Q: The target is a glyoxalase/bleomycin resistance/extradiol dioxygenase family protein: MSQQIFVNLPVRDLQKSIAFFTQLGFSFNPQFTDDTATCMIVGENIFVMLLTEAKFRSFSPNEICDARKSTEVLVCLSMETRARVDEMVNAAVAAGGNTYKPPMDLGFMYGHGFQDPDGHVWELVYMDVAAMQAGQ

The starting minibinder is: MSRRERRREEERAIAVVKGVLLRIAWARYDEEKRRGGSDISREELTREAKRMFRSMLREARRRQ

Structure prediction before any mutation:
């Protein structure tokens, strides 16, 4: 049985975050959603739990990091095409997120990123593996 | 080793190299942009990134 990952992120406004990520095309498991937490489906065996700050704090011995001021983690997602990278970044900006640097474009490798409403940093990368192996 | 097992090992090797190359290549790209890099500089960085990918993949295959 393959391992699963559940990355837990604190959010200041759960409904706002659900709306934000819905606009990016993510879905949520309604059976694990209430007014304190939701389960965002990122991929097979890959989940991001969005928790209210009170719920998140209940599990942590430390204060919650303000991701708008400090960055501890970069969440990087592989994308199937260059177009999918642009589509998600554009959707994030339209939904009220922001970019923080221009895209990286090496042709066979293309990356960009955004910050969500709580300041969490999301990276999106397309890599053309066949093009990277060519010329051996 | 079966063809299915060999394919899974190849996929894992590629995934590891992709993750490592991502950090190196993106950092080099950003540095070149800060220096006001040209299209020629980008082409050189692209060739370097491809060389690194192939080298790291050969090394990953030897460890299997």
């Amino acid at each position: 049985m393959s391992q699963q990952i559940f990355v837990n992120l604190p959010v200041r406004d759960l409904q706002k975050s659900i709306a934000f990520f819905t606009q990016l095309g993510f879905s949520f498991n309604p059976q694990f959603t209430d007014d304190t937490a939701t389960c965002m489906i990122v991929g097979e065996n890959i989940f991001v739990m969005l928790l209210t700050e009170a719920k998140f704090r209940s599990f942590s011995p430390n204060e919650i990091c303000d991701a708008r001021k400090s960055t501890e983690v970069l969440v990087c997602l592989s994308m199937e095409t260059r177009a999918r990278v642009d589509e998600m970044v554009n959707a994030a900006v339209a939904a009220g997120g922001n970019t923080y640097k221009p895209p990286m474009d090496l042709g066979f490798m293309y990356g960009h990123g955004f910050q969500d409403p709580d300041g969490h940093v999301w990276e999106l990368v397309y890599m053309d593996v066949a093009a990277m192996q060519a010329g051996q | 080793m079966s063809r299915r097992e060999r394919r899974r090992e190849e996929e894992r090797a590629i995934a590891v190299v992709k993750g490592v190359l991502l950090r190196i290549a993106w950092a080099r790209y950003d540095e070149e942009k800060r220096r006001g890099g040209s299209d020629i500089s980008r082409e050189e960085l692209t060739r370097e990134a491809k060389r690194m990918f192939r080298s790291m993949l050969r090394e990953a295959r030897r460890r299997q």

Where do they meet?

A: The binder's first helix lies across target strands bearing M109, E123 and V125, and the loop around M104. Its second helix meets target F108 and the helical M132 and Q133. All structures and outcomes here are computed predictions, untested by experiment.

Q: Each trial alters the best binder so far, the parent sequence. What do K18P, T46V and F53Y do?

A: They come out far behind in the prediction, with no reliable binding pose. In the parent, these positions touch target M127, F108 and M132/Q133, respectively. Proline may disrupt the first helix, but its effect is not isolated.

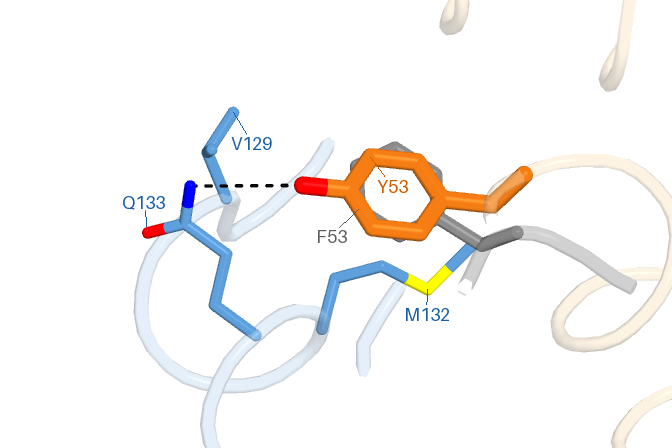
F53Y, with the old side chain gray, the new one orange, and target V129, M132 and Q133 blue. Throughout, dashed lines are the polar contacts of just the one model drawn; some don't hold up in repeat predictions, and the text doesn't count them.

Q: What about W26Y alone?

A: It is far inferior by the score. In the first helix, W26 spans target K101, M104, G111, H112, E123 and V125. Tyrosine yields no convincing complex, perhaps because its smaller ring cannot cover that surface.

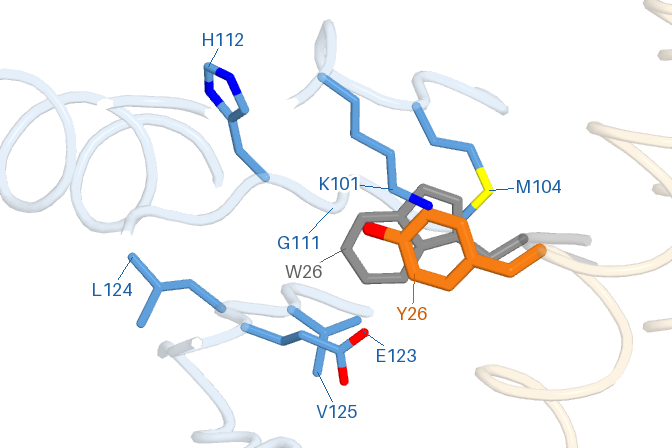
W26Y beside target K101, M104, H112 and E123.

Q: And K18M with L22H?

A: The pair comes out behind. Both first-helix positions keep their partners, while M18 adds target V129 and H22 adds target C76 and M109. However, binder L21 leaves target M109, and binder Y29 loses its hydrogen bond to the target's D105 backbone, which may outweigh the gains.

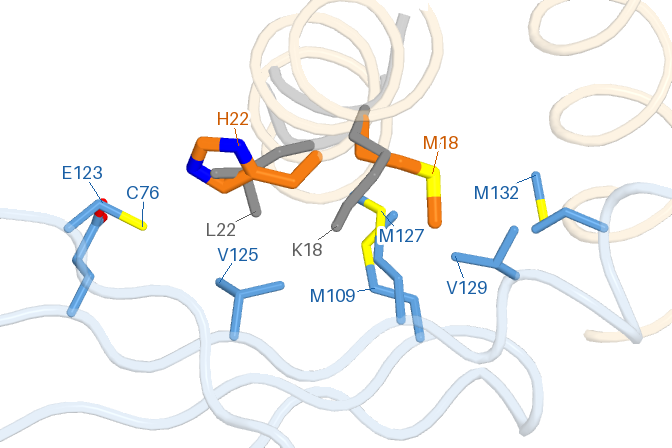
L22H and K18M near target C76, V125 and M127.

Q: How does W26L fare?

A: It falls far behind, and the binder cannot be placed with confidence. Leucine is hydrophobic too, so the site probably needs tryptophan's broad, flat shape.

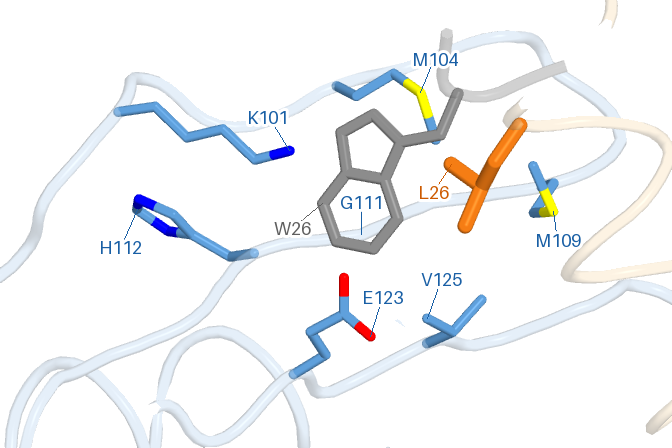
W26L with target M104, G111 and V125.

Q: What happens with K33R?

A: It is superior by the score and joins the parent sequence. This first-helix lysine has no lasting partner, whereas arginine rests against target P102, plausibly helped by its longer reach and flat tip. Binder K50 also gains contact with target Q136.

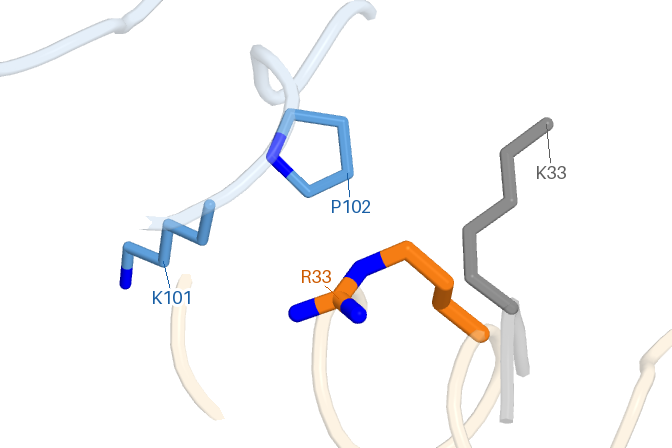
K33R beside target K101 and P102.

Q: Suppose the changes are D30M, T46L and K50T?

A: That trial is far inferior, without a dependable pose. In the parent, D30 forms a salt bridge with target K101, T46 and K50 touch target F108, and K50 hydrogen-bonds to the target's Q136 backbone. Methionine cannot keep the salt bridge, though any of the changes could contribute.

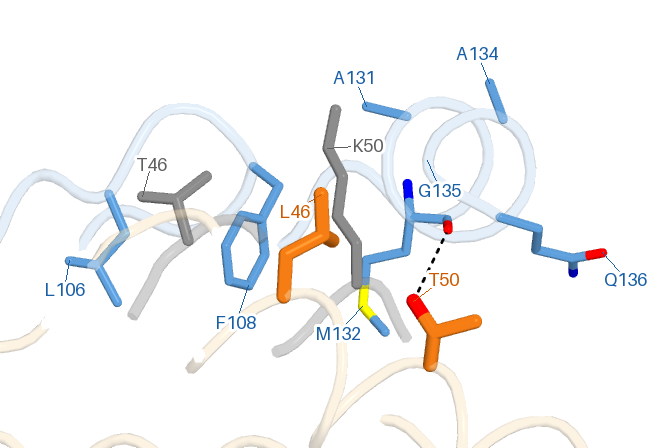
K50T and T46L near target L106, F108 and Q136.

Q: How about K18M with F53Y?

A: They come out behind. M18 trades target V129 for S78 and V125 while keeping M127, and Y53 retains phenylalanine's partners. The cost may lie elsewhere: binder A25 leaves target M109, and binder K50 loses target F108 and the backbone hydrogen bond.

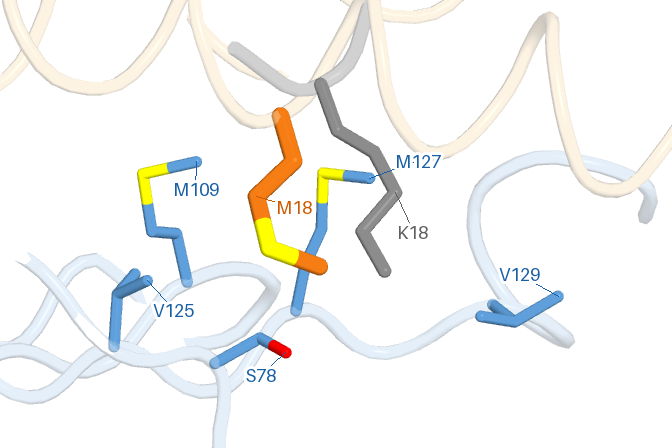
K18M among target S78, V125 and M127.

Q: And Y29L, R33M and K50F?

A: The prediction puts them far behind, with the pose uncertain. They replace the ring lying along target M104, D105 and L106, the arginine at target P102, and the lysine at target F108 and Q136. Lost loop contacts are a plausible cause, but no single change can be blamed.

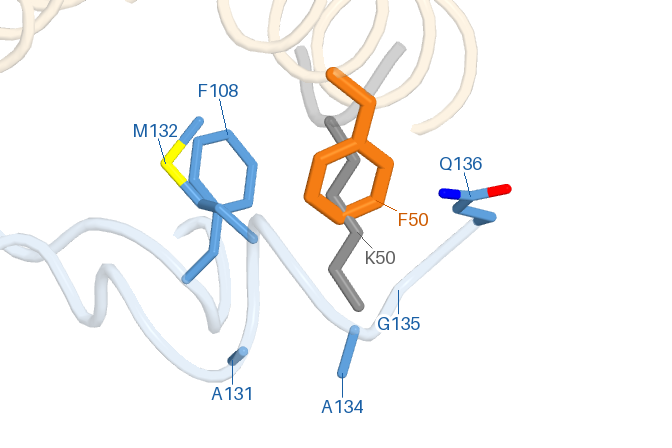
K50F beside target F108, M132 and Q136.

Q: What do L21R and K50G give?

A: A design far inferior by the score, with no trustworthy placement. Arginine brings charge to a first-helix position near the target's nonpolar M109. Glycine removes the side chain reaching target F108 and may loosen the second helix.

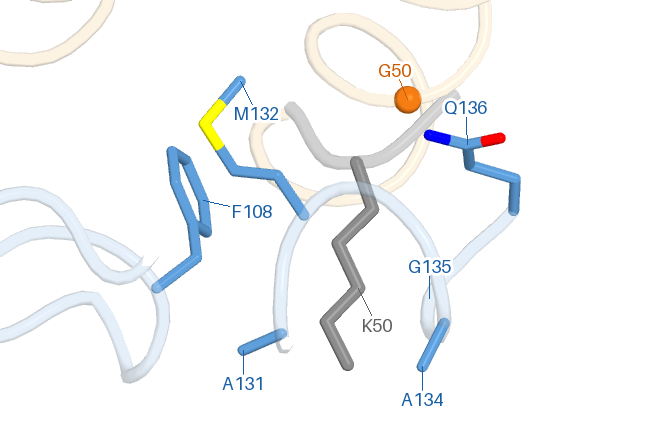
K50G near target F108 and Q136.

Q: What about L22H, F53Y and R54W?

A: They come out ahead, and all are carried forward. H22 keeps leucine's contacts with target C76 and V125. Y53 holds target M132, adds M127 and hydrogen-bonds to Q133. W54 gives up arginine's hydrogen bond to the target's A134 backbone but spreads over M132, Q133 and Q136. Broader aromatic cover may suit this end of the target, though the trial cannot divide the credit.

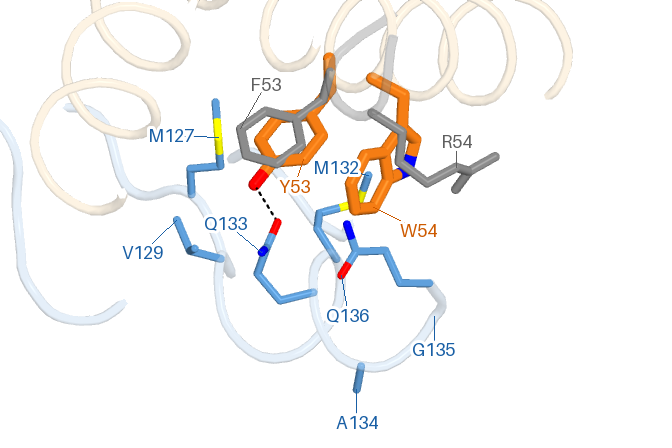
R54W and F53Y with target M127, M132, Q133 and Q136.

Q: How do D30E, K50Y and W54H compare?

A: They are far inferior, and no clear pose emerges. Glutamate keeps the charge facing target K101 but lengthens the side chain. Tyrosine may crowd target F108 and M132, while histidine offers less surface than tryptophan. These effects cannot be separated.

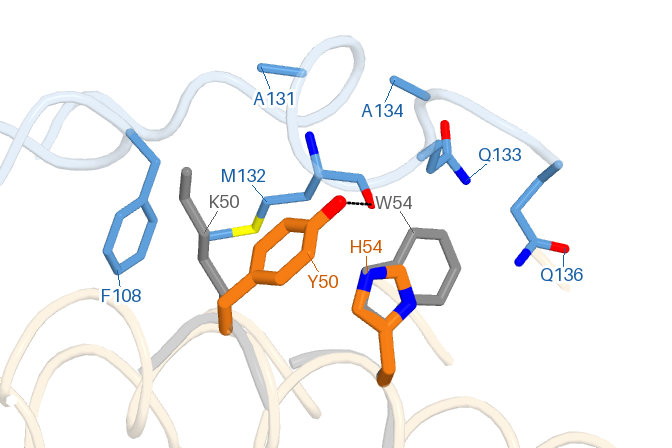
W54H and K50Y near target F108, M132 and Q133.

Q: And A25G, T46V and M52H?

A: They come out far behind. G25, like alanine, only grazes the target, V46 still meets target F108, and position 52 remains without a steady partner. Binder W26 shifts from target H112, E123 and V125 toward P103. Glycine may destabilize the first helix, but the contacts leave the cause unclear.

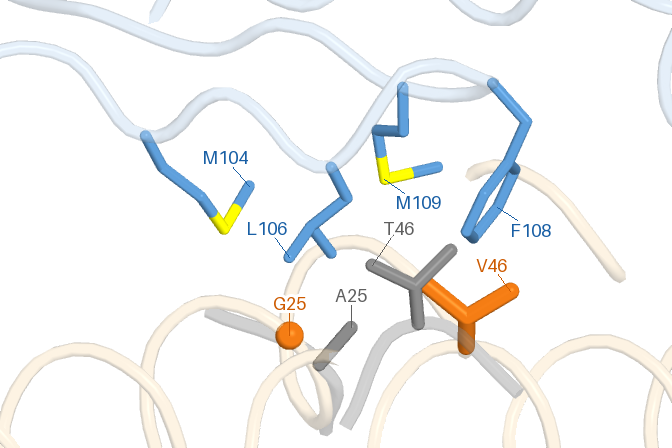
T46V and A25G with target M104, L106 and F108.

Q: What follows from L21I, D30V and W54R?

A: The result is far inferior by the score and lacks a credible pose. The changes remove the acid paired with target K101 and the ring covering target M132. Isoleucine and valine also branch near the backbone, which could strain the first helix.

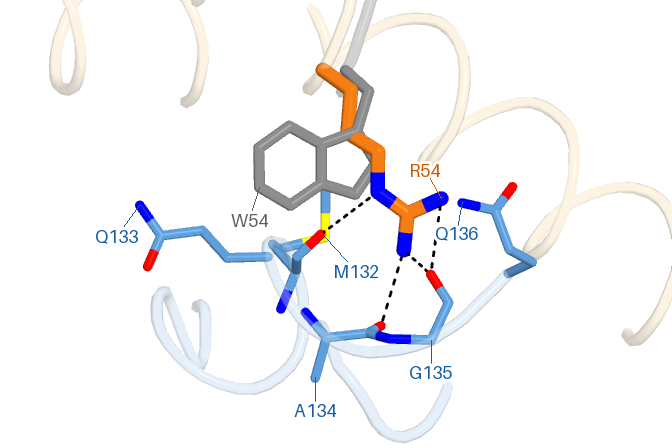
W54R beside target M132, Q133 and Q136.

Q: What if Y53F restores the original phenylalanine?

A: It comes out behind. The ring still touches target M127 and M132, but the hydrogen bond to target Q133 disappears. This suggests the hydroxyl helps in this parent, although binder W26 also shifts toward target P103 again.

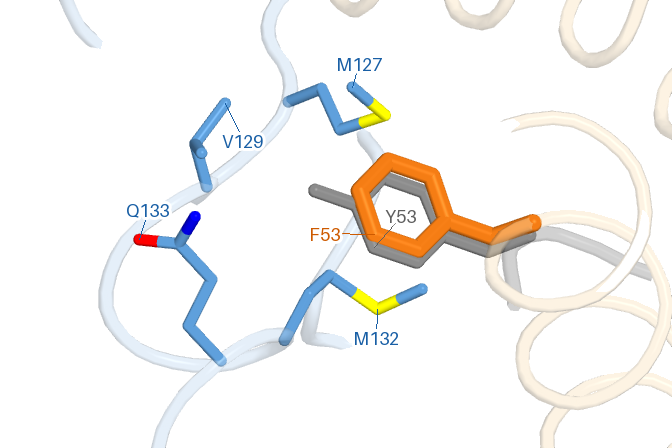
Y53F with target M127, M132 and Q133.

Q: And L21I by itself?

A: It is inferior by the score. Isoleucine keeps target M109 but exchanges M127 for F108. Binder Y53 also leaves target M127, and binder Y29 loses packing against target D105, so shape seems to matter even at equal size.

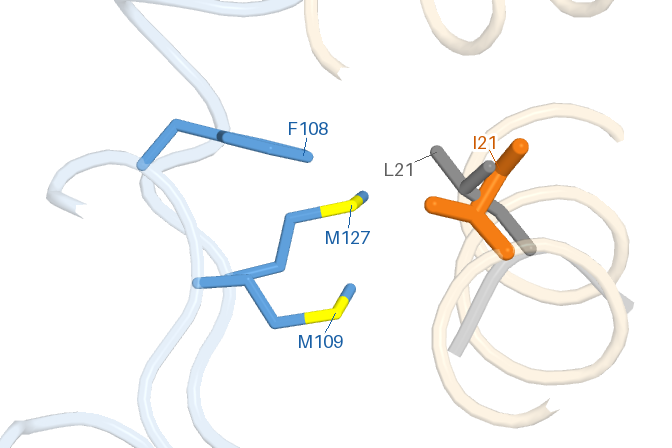
L21I among target F108, M109 and M127.

Q: How do I14L, K18W and H22W fare?

A: They land far behind in the prediction. L14 keeps target V129, W18 adds target S78 and V125, and W22 adds target M109 and E123. Yet binder K50 loses target F108, and binder Y53 loses target M127. Extra bulk on the first helix may unseat the second.

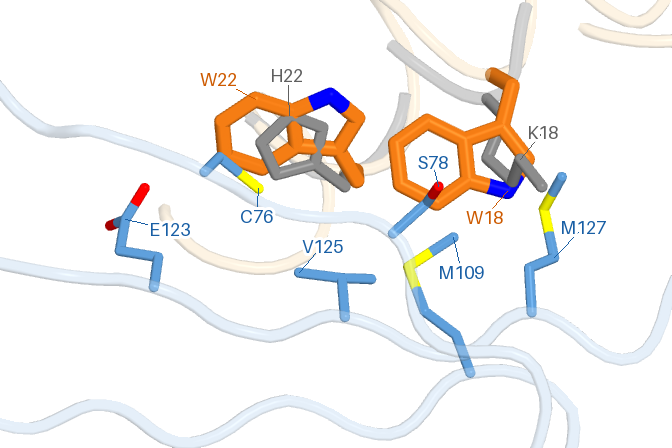
H22W and K18W near target C76, S78, V125 and M127.

Q: What does R42F do?

A: It comes out behind. The second-helix arginine only brushes target D105 and L106, while phenylalanine settles against L106, and binder W26 loses its contacts with target H112, E123 and V125. Removing positive charge near the target's acidic D105 might be the cost.

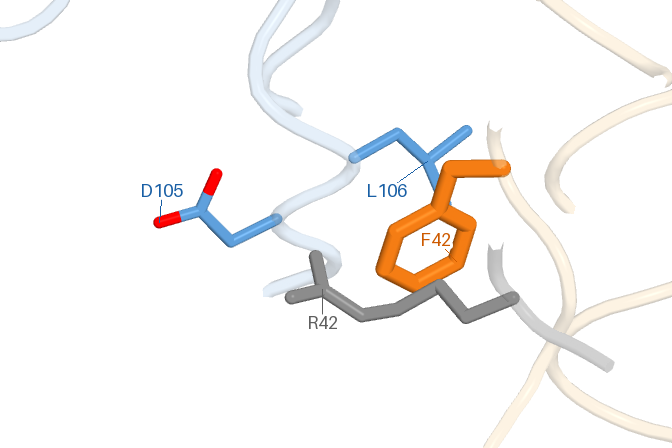
R42F beside target D105 and L106, with the old binder laid onto the new pose.

Q: And R28M with R47E?

A: The pair is superior by the score and is kept. Neither position, one on each helix, has a steady target contact before or after. Binder H22 gains target E123, and binder A25 gains target M104. Binder W26 makes the same shift seen in inferior designs, so the contacts do not explain the improvement.

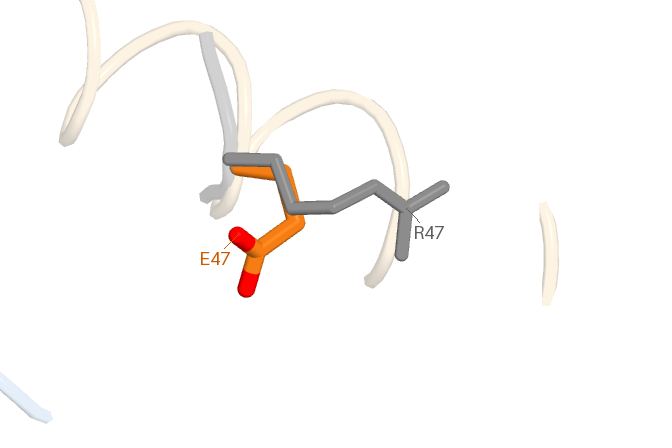
R47E, with no target residue close enough to draw.

Q: Which design is best overall?

A: The one carrying L22H, R28M, K33R, R47E, F53Y and R54W, which comes out far ahead of the start with a confidently predicted interface: MSRRERRREEERAIAVVKGVLHRIAWAMYDEERRRGGSDISREELTEEAKRMYWSMLREARRRQ

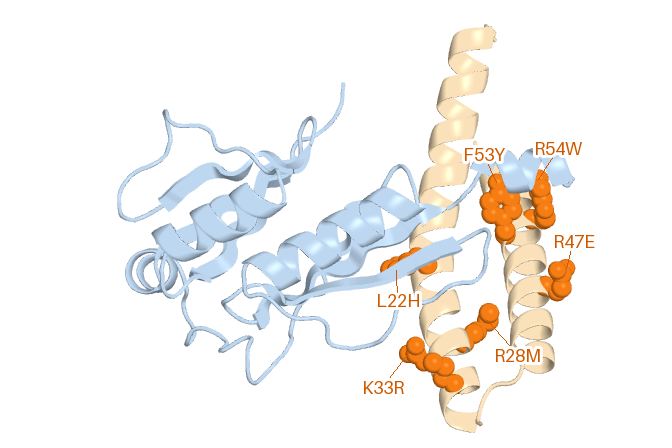
The final complex, with the target pale blue, the binder pale orange, and side chains that differ from the start as orange spheres.

Q: What does this target want from a binder?

A: On the first helix, the predictions favor tryptophan at 26 against target M104 and G111, leucine at 21 by target M109, and arginine at 33 reaching target P102. The best design also keeps Y29 along the target loop, and salt bridges from binder R23 and D30 to target E123 and K101, though none is changed alone.

On the second helix, they favor tyrosine at 53, hydrogen-bonding to target Q133. Combined changes also support lysine at 50 against target F108 and tryptophan at 54 over target M132.

They disfavor smaller residues at 26, isoleucine at 21 and phenylalanine at 42. Less certainly, they argue against replacing binder D30, putting proline or glycine in the helices, and pairing tryptophans at 18 and 22.